Editing a minibinder against an Rrf2 family regulator

The target is an Rrf2 family transcriptional regulator from Nisaea sp., and the binder is a 65-residue miniprotein. Every structure and outcome here comes from computation, and none from experiment.

Target sequence: MSQDSRLSGILHVLLHMAEAPGPHTSEALARAMNTNPAAIRRTMAGLRERGYVRAERGNGGGWTITCDCARTTLKDIYFALGQPAIIAMRNRRNAPDCVMEQAVNSSLADTFEAVEALMLQRFSEVTLADLSADFRTRQAQGKESTSLQERHQHMESTP

Starting design: MIELEKLTFYQLEALLESRGVTEGQLDDFFEKFYEETGADDDDPYDARYLKYVDWLEKNYGEYFQ

Computed backbone of the complex, before any changes:
Amino acid sequence: MSQDSRLSGILHVLLHMAEAPGPHTSEALARAMNTNPAAIRRTMAGLRERGYVRAERGNGGGWTITCDCARTTLKDIYFALGQPAIIAMRNRRNAPDCVMEQAVNSSLADTFEAVEALMLQRFSEVTLADLSADFRTRQAQGKESTSLQERHQHMESTP
Amino acid sequence: MIELEKLTFYQLEALLESRGVTEGQLDDFFEKFYEETGADDDDPYDARYLKYVDWLEKNYGEYFQ
């Protein structure tokens, strides 16, 4: 349910669009992502706003990537999402302002800030093109492993 | 006073979620908006966004109190 799901989902949709042939209608993407067309349209609304995608004209419409994947980073997408909280731990109790609660929250804030800074640094080092390249490498390795497994099973005399 | 027209799309959704709207409800809102207004994916973004904001305020204004 969280914003973590939204970041992952957006990246998954963009990777699919980059790697599979188009056009990518909301209905086609919904099938590919195992979701509904409204969810796709909501995702695209935010991305279109930032110039990452556009809708093609014509019946059915189709989405295309319009950003430079070699220059668009995970940090760019994270900022497009409004910088959702990554750490799900929340110590907000609306109890009276207790000094102990304040001390705990303050003590944790430095750590959360450092974690966020590290995360943003790492997000800025990975582009959408890097994700596509990593996917292709993993896909090639998976096909090779599967082929060897299938050949092994077919050639092996049963124990 | 929240000026909804100045929010980004994702900020608008985050506001709604902070007011108790679930992701499933957000899907339903968008689906009904498209059905009721005839919105199209290739509509100019700014015009469609303003229409969506107006539609939300009209149909679900309680979330913006």
């Amino acid at each position: 349910m969280s914003q973590d799901s939204r970041l992952s989902g957006i990246l998954h949709v963009l990777l699919h669009m980059a790697e599979a042939p188009g056009p990518h209608t909301s209905e086609a993407l919904a099938r590919a992502m195992n979701t509904n067309p409204a969810a796709i349209r909501r995702t695209m609304a935010g991305l279109r706003e930032r110039g990452y995608v556009r809708a093609e004209r014509g019946n059915g419409g189709g989405w295309t990537i319009t950003c430079d994947c070699a220059r668009t980073t995970l940090k760019d997408i994270y900022f497009a999402l409004g910088q959702p909280a990554i750490i799900a731990m929340r110590n907000r109790r609306n109890a009276p302002d207790c000094v102990m609660e304040q001390a705990v929250n303050s003590s944790l804030a430095d750590t959360f800030e450092a974690v966020e800074a590290l995360m943003l640094q790492r997000f800025s080092e990975v582009t959408l093109a890097d994700l596509s390249a990593d996917f292709r490498t993993r896909q090639a390795q998976g096909k090779e492993s599967t082929s060897l497994q299938e050949r092994h099973q077919h050639m092996e005399s049963t124990p | 006073m929240i000026e909804l027209e100045k929010l980004t799309f994702y900020q608008l959704e985050a506001l709604l979620e902070s007011r108790g709207v679930t992701e499933g409800q957000l899907d339903d809102f968008f689906e009904k908006f498209y059905e009721e207004t005839g919105a199209d994916d290739d509509d100019p973004y700014d015009a469609r966004y303003l229409k969506y904001v107006d539609w939300l305020e009209k149909n679900y204004g309680e979330y913006f109190q």

On the binder's first helix, Phe9 and Tyr10 lie against a target patch around Gly46, while Glu13 forms salt bridges with target Arg6 and Arg42. The second helix sets Leu26, Asp27, Phe30 and Tyr34 along target Ala39, Arg41 and Arg42. The following loop brings Asp41 to target Ser26, Arg41 and Trp63, and the third helix rests Tyr45 on target Arg48 and Glu49.

Each round edits the binder and compares it with the reference, the best design so far.

Problem 1. How does p.Phe30Ala/p.Tyr34Met, replacing two rings on the second helix, affect the starting design?

Solution. The pair is predicted to impair binding. Both rings rested on target Arg41, and Phe30 also on Arg42. In a different pose, Ala30 meets target Ala38 and Arg41, while Met34 meets Ala39 and Arg42. Losing this much bulk may leave the helix poorly seated.

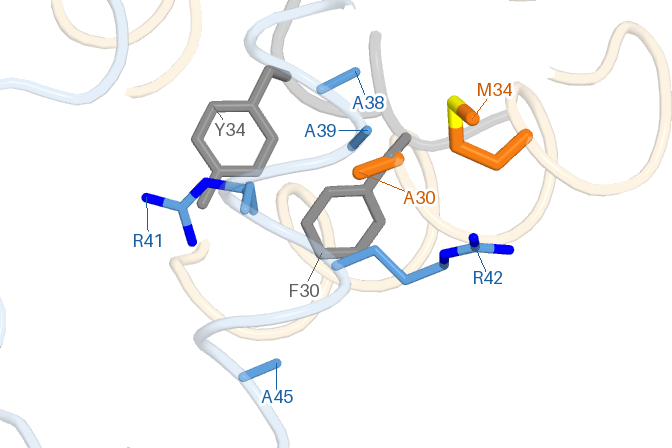
p.Phe30Ala/p.Tyr34Met near target Arg41 and Arg42, with old side chains gray, new ones orange and target residues blue. Throughout, dashed lines are the polar contacts of just the one model drawn; the description keeps to bonds found in a majority of the models.

Problem 2. What follows from p.Asp43Glu/p.Tyr45Lys, in the loop and third helix?

Solution. Computed binding drops sharply. Glu43 keeps the backbone hydrogen bond to target Arg48. Lys45 still lies on target Arg48 and Glu49, though its hydrogen bond now goes to the Glu49 backbone. Such modest contact changes do not explain the size of the loss.

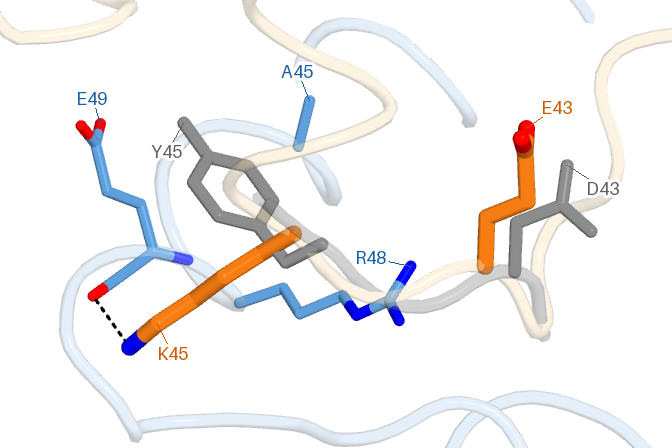
p.Asp43Glu/p.Tyr45Lys beside target Ala45, Arg48 and Glu49.

Problem 3. What does p.Glu13Arg/p.Asp42Glu do, reversing a charge on the first helix and lengthening a loop acid?

Solution. The variant is predicted to bind far worse, and it cannot be placed reliably. Glu13 bridged target Arg6 and Arg42, so an arginine here would probably be repelled by both. Asp42 only grazed the target, but its edit may contribute too.

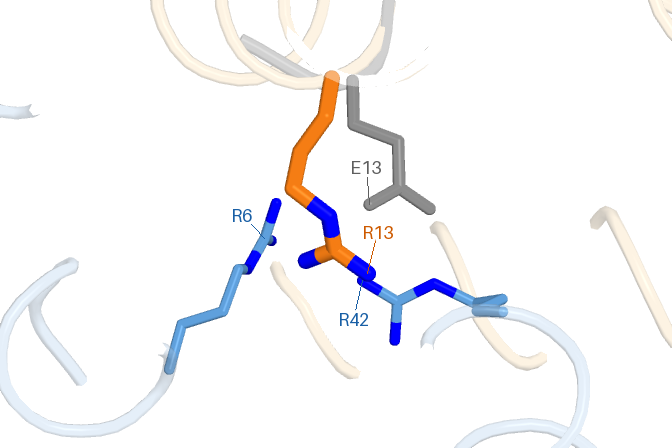
p.Glu13Arg laid onto the earlier pose, with target Arg6 and Arg42.

Problem 4. How does p.Tyr10Leu/p.Leu26Gln fare, with one edit on each of the first two helices?

Solution. It is predicted to destabilize the complex. Tyr10 sat against target Ile10, Gly46 and Leu81 and hydrogen-bonded to the Thr43 backbone. Leu10 instead touches target Gly82 and makes a backbone hydrogen bond to Glu49. Gln26 adds a hydrogen bond to target Arg42, and other polar contacts come and go. Leucine may fill the hydrophobic patch less well than a ring.

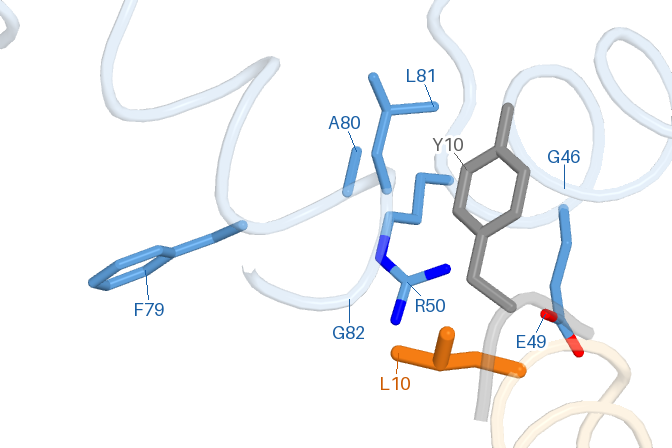
p.Tyr10Leu among target Gly46, Glu49, Leu81 and Gly82.

Problem 5. What is the effect of p.Phe30Tyr/p.Tyr34Lys on the second helix?

Solution. Computed binding goes down steeply, with no dependable pose. Both original rings leaned on target Arg41. Lys34 would bring a positive charge toward that arginine, and the added hydroxyl of Tyr30 may lack room.

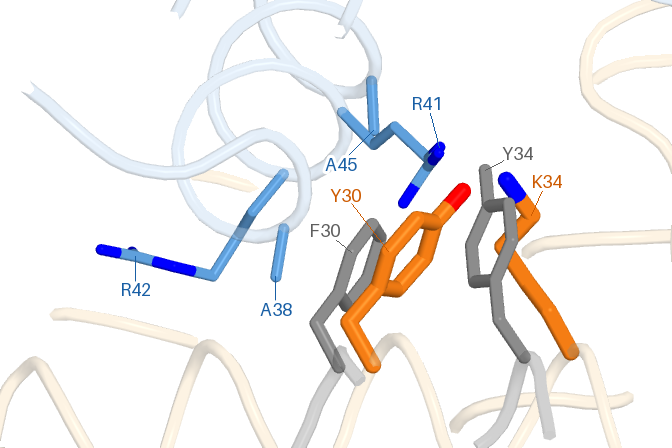
p.Phe30Tyr/p.Tyr34Lys with target Ala38, Arg41, Arg42 and Ala45.

Problem 6. What about p.Thr8Asn/p.Phe30Trp, altering a loop residue and enlarging a ring?

Solution. These edits are predicted to impair binding severely. Thr8 only brushed target Glu49, whereas Asn8 hydrogen-bonds to the target's Ala80 backbone. Trp30 keeps target Arg41 and Arg42 and also reaches Ala45. The added contacts do not account for the loss, though tryptophan may be too bulky here.

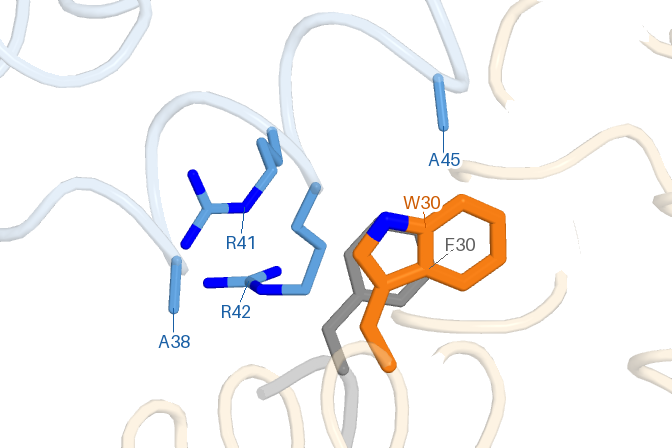
p.Phe30Trp against target Arg41, Arg42 and Ala45.

Problem 7. How does p.Leu7Arg/p.Leu26Glu compare, with two leucines exchanged for charged residues?

Solution. It is predicted to bind worse. Leu7, in a loop, was scarcely touching target Glu49, and Arg7 finds no lasting partner. Glu26 stays against target Arg42 and gains a salt bridge to it. That bridge may not repay the loss of hydrophobic side chains, which could also support the binder's own fold.

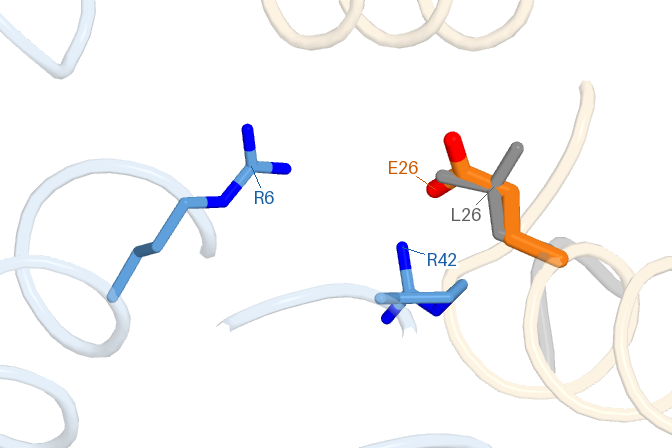
p.Leu26Glu near target Arg6 and Arg42.

Problem 8. What happens with p.Tyr10Phe/p.Phe30Val, removing a hydroxyl and shrinking a side chain?

Solution. The pair is predicted to improve binding. Phe10 gives up the hydrogen bond to target Thr43 but stays on Gly46 and Leu81. Val30 keeps target Arg42 and trades Arg41 for Ala38. A nonpolar ring may suit the first site and a compact branched residue the second, though neither edit is tested alone. Both carry forward into the new reference.

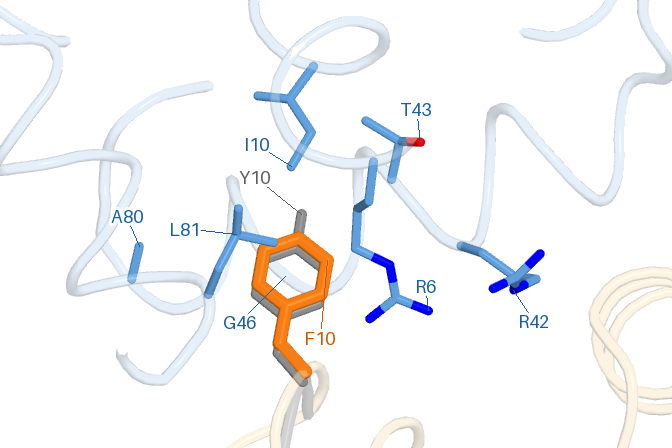
p.Tyr10Phe among target Ile10, Thr43, Gly46 and Leu81.

Problem 9. Starting from this reference, what does p.Leu26Trp/p.Asp41Thr do?

Solution. It is predicted to destabilize the complex greatly. Asp41 had a salt bridge to target Arg41, hydrogen bonds to Ser26 and Arg48, and contact with Trp63. In a changed pose, Thr41 has only a backbone hydrogen bond to target Asn34, and Trp26 skims target Arg41 where Leu26 lay on Arg42. The loop has probably lost an anchor.

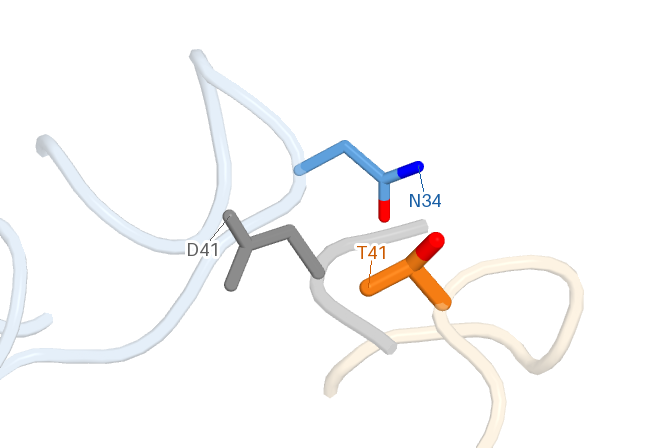
p.Asp41Thr near target Asn34, with the old binder laid onto the new pose.

Problem 10. How does p.Phe10Asp/p.Leu26Trp affect the two helices' fit?

Solution. The variant is predicted to bind much worse, and its placement is uncertain. Phe10 covered target Gly46 and Leu81, a poor place to bury a carboxylate. Trp26 may also crowd target Arg42, where leucine fitted.

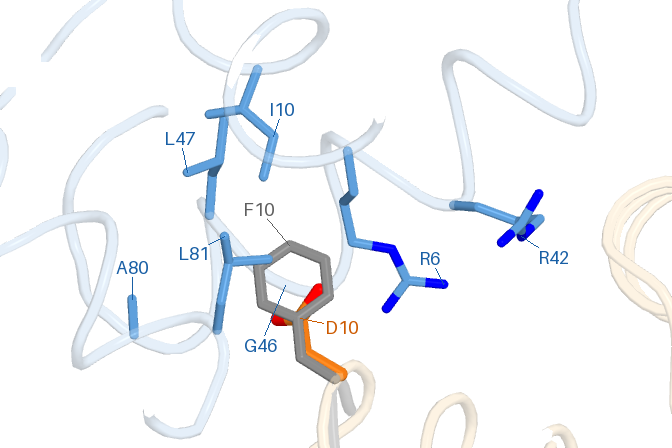
p.Phe10Asp laid onto the earlier pose, near target Ile10, Gly46 and Leu81.

Problem 11. What comes of p.Glu13Leu/p.Leu26Val, at two positions touching target Arg42?

Solution. Computed binding falls a long way, and no trustworthy pose emerges. Leucine cannot replace the salt bridges from Glu13 to target Arg6 and Arg42, which is a likely cause. The shorter Val26 may also reach Arg42 less easily.

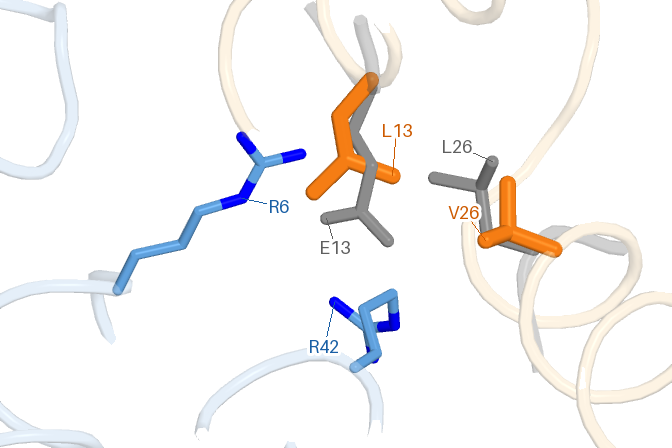
p.Glu13Leu/p.Leu26Val with target Arg6 and Arg42.

Problem 12. What does p.Asp41Trp/p.Pro44Glu do to the loop's interactions?

Solution. It is predicted to impair binding heavily. Trp41 keeps contact with target Trp63 but loses the salt bridge and both hydrogen bonds of aspartate. Pro44 grazed target Arg48, while Glu44 has no consistent contact, and Val30 leaves target Ala38. A large ring seems a poor substitute for a polar network, and removing proline may loosen the loop.

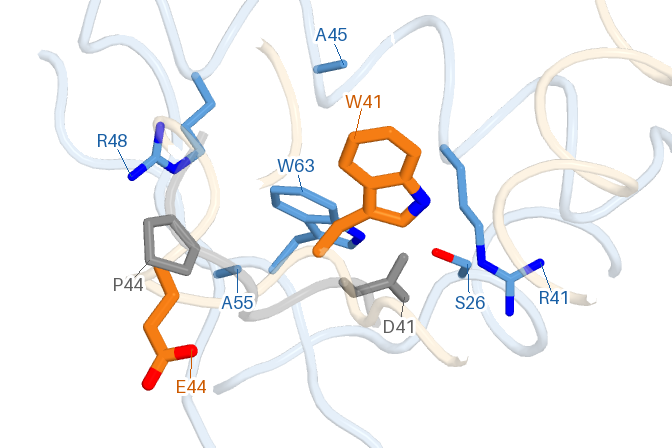
p.Asp41Trp/p.Pro44Glu near target Ser26, Arg41, Arg48 and Trp63.

Problem 13. How does p.Phe10Glu/p.Asp27Lys fare, with a new charge on each of two helices?

Solution. It is predicted to bind far worse, without a reliable pose. Glu10 would put an acid on the patch at target Gly46 and Leu81. Asp27 hydrogen-bonded to target Asn36, touched Ala39 and paired with Arg42, which would probably repel lysine. Either edit could be responsible.

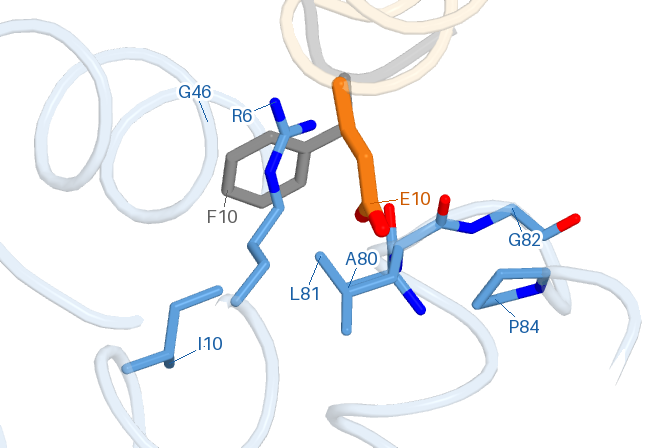
p.Phe10Glu laid onto the earlier pose, near target Ile10, Gly46 and Leu81.

Problem 14. What if the edits are p.Asp27Lys/p.Asp42Glu?

Solution. Computed binding goes down sharply, and the pose is again uncertain. The salt bridge from Asp27 to target Arg42 can no longer form, and Asp42, which lay against target Arg57, grows longer. Charge reversal is the more obvious suspect, but Glu42 has also appeared only in variants with large predicted losses.

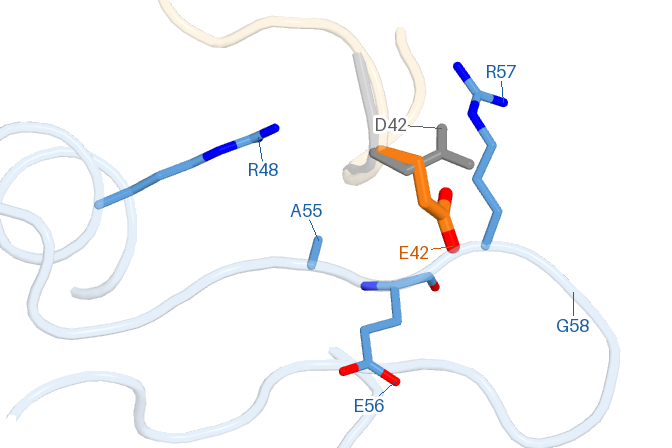
p.Asp42Glu near target Ala55, Glu56, Arg57 and Gly58.

Problem 15. What is the result of p.Glu13Val/p.Glu31Gln, neutralizing two helical acids?

Solution. The pair is predicted to destabilize the complex severely, leaving no credible pose. Glu31 made only glancing contact with target Ala38, whereas Glu13 engaged target Arg6 and Arg42. Arginine, leucine and valine at 13 have now all accompanied the same result, suggesting that the acid matters.

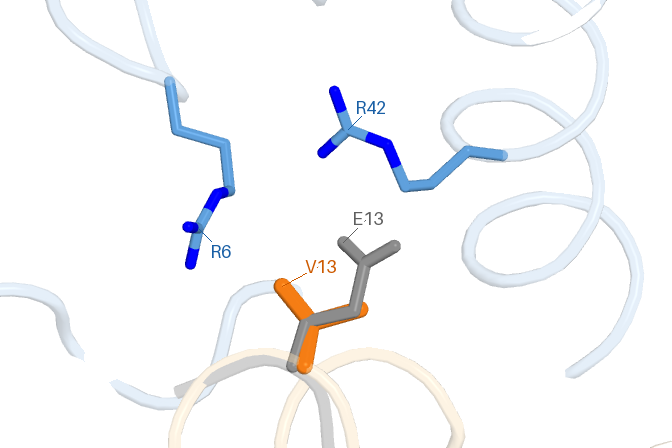
p.Glu13Val facing target Arg6 and Arg42.

Problem 16. How does p.Asp40Ser/p.Tyr45Ala compare, with smaller residues in the loop and third helix?

Solution. It is predicted to bind better. Neither Asp40 nor Ser40 holds a steady contact with the target. Tyr45 touched target Ala45, Arg48 and Glu49 and hydrogen-bonded to the last, while the new alanine touches only Arg48. The contacts do not explain the gain, though a small, helix-friendly residue may settle more easily. Both edits join the reference.

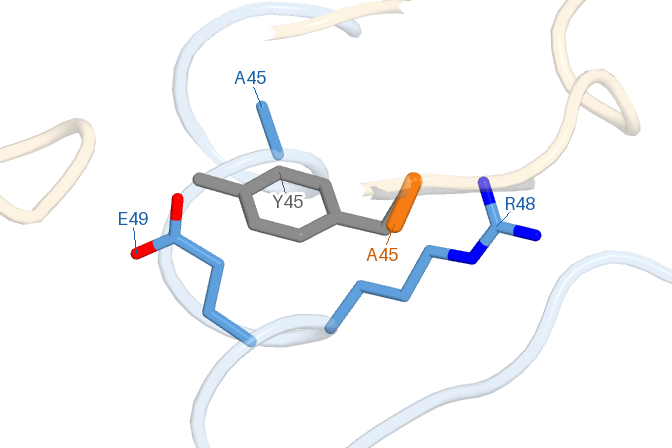
p.Tyr45Ala beside target Ala45, Arg48 and Glu49.

Problem 17. On this reference, what does p.Asp42Ser/p.Arg48Gln do, removing one charge of each sign?

Solution. Computed binding stays about the same. Asp42 lay on target Arg57 and hydrogen-bonded to the Gly58 backbone, while binder Arg48 sat near the like-charged target Arg48. The pose shifts: Ser42 brushes target Asn36, Gln48 hydrogen-bonds to it, and binder Asp43 loses its backbone bond to target Arg48. Gains and losses may cancel, and the reference stands.

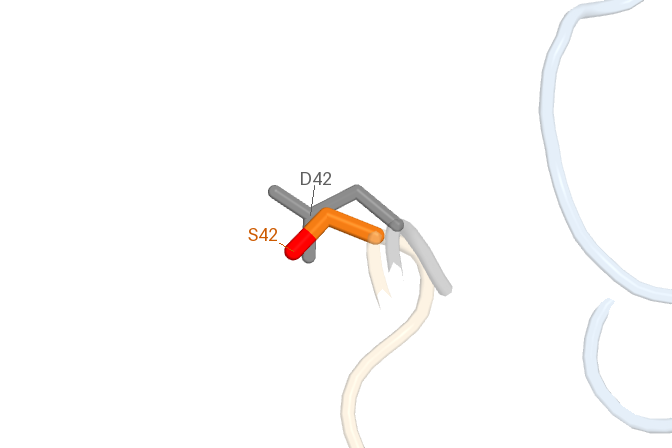
p.Asp42Ser with the old binder laid onto the new pose, where no target residue is close enough to draw.

Problem 18. What about p.Asp42Ser/p.Glu62Gln, neutralizing two loop acids?

Solution. Predicted binding is essentially unchanged, so the reference is retained. Ser42 stays against target Arg57 but lacks the hydrogen bond to Gly58, and position 62 has no regular target contact either way. The charge at 42 appears dispensable.

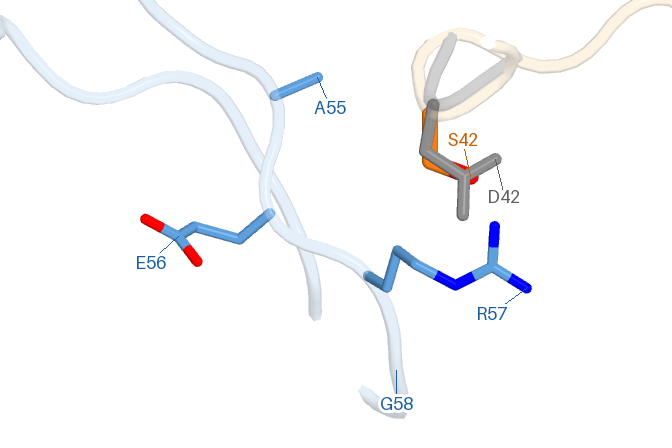
p.Asp42Ser near target Glu56, Arg57 and Gly58.

The best design is the one from round 16, carrying p.Tyr10Phe/p.Phe30Val/p.Asp40Ser/p.Tyr45Ala. It is predicted to bind better than the start, with a confidently modelled interface.

Final design: MIELEKLTFFQLEALLESRGVTEGQLDDFVEKFYEETGASDDDPADARYLKYVDWLEKNYGEYFQ

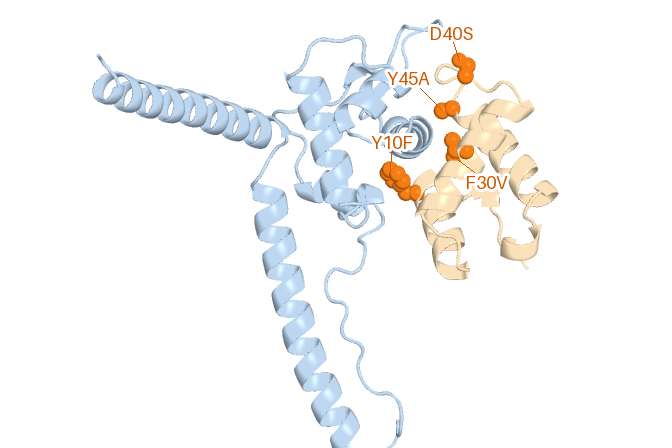
The final complex, with the target pale blue, the binder pale orange and side chains that differ from the start as orange spheres.

What does this target want? Because the edits come in pairs, preferences at single positions are inferences. The predictions favor a binder that answers the target's arginines with well-placed acids: Glu13 for Arg6 and Arg42, Asp27 for Arg42 and Asn36, and Asp41 for Arg41 and Ser26. They also favor an aromatic ring at binder position 10, with phenylalanine covering target Ile10, Gly46 and Leu81 in the final model, alongside the unedited Phe9.

On the second helix, the favored set is Leu26 and a compact Val30 against target Arg42, with Tyr34 on target Arg41. Alanine suffices at binder position 45, and serine is tolerated at 40 and 42. The predictions argue against acids at 10, large rings at 26, rings bigger than phenylalanine at 30, lysine at 27, 34 or 45, and removing the acid at 13 or 41. An extra hydrogen bond or salt bridge is no guarantee of better computed binding.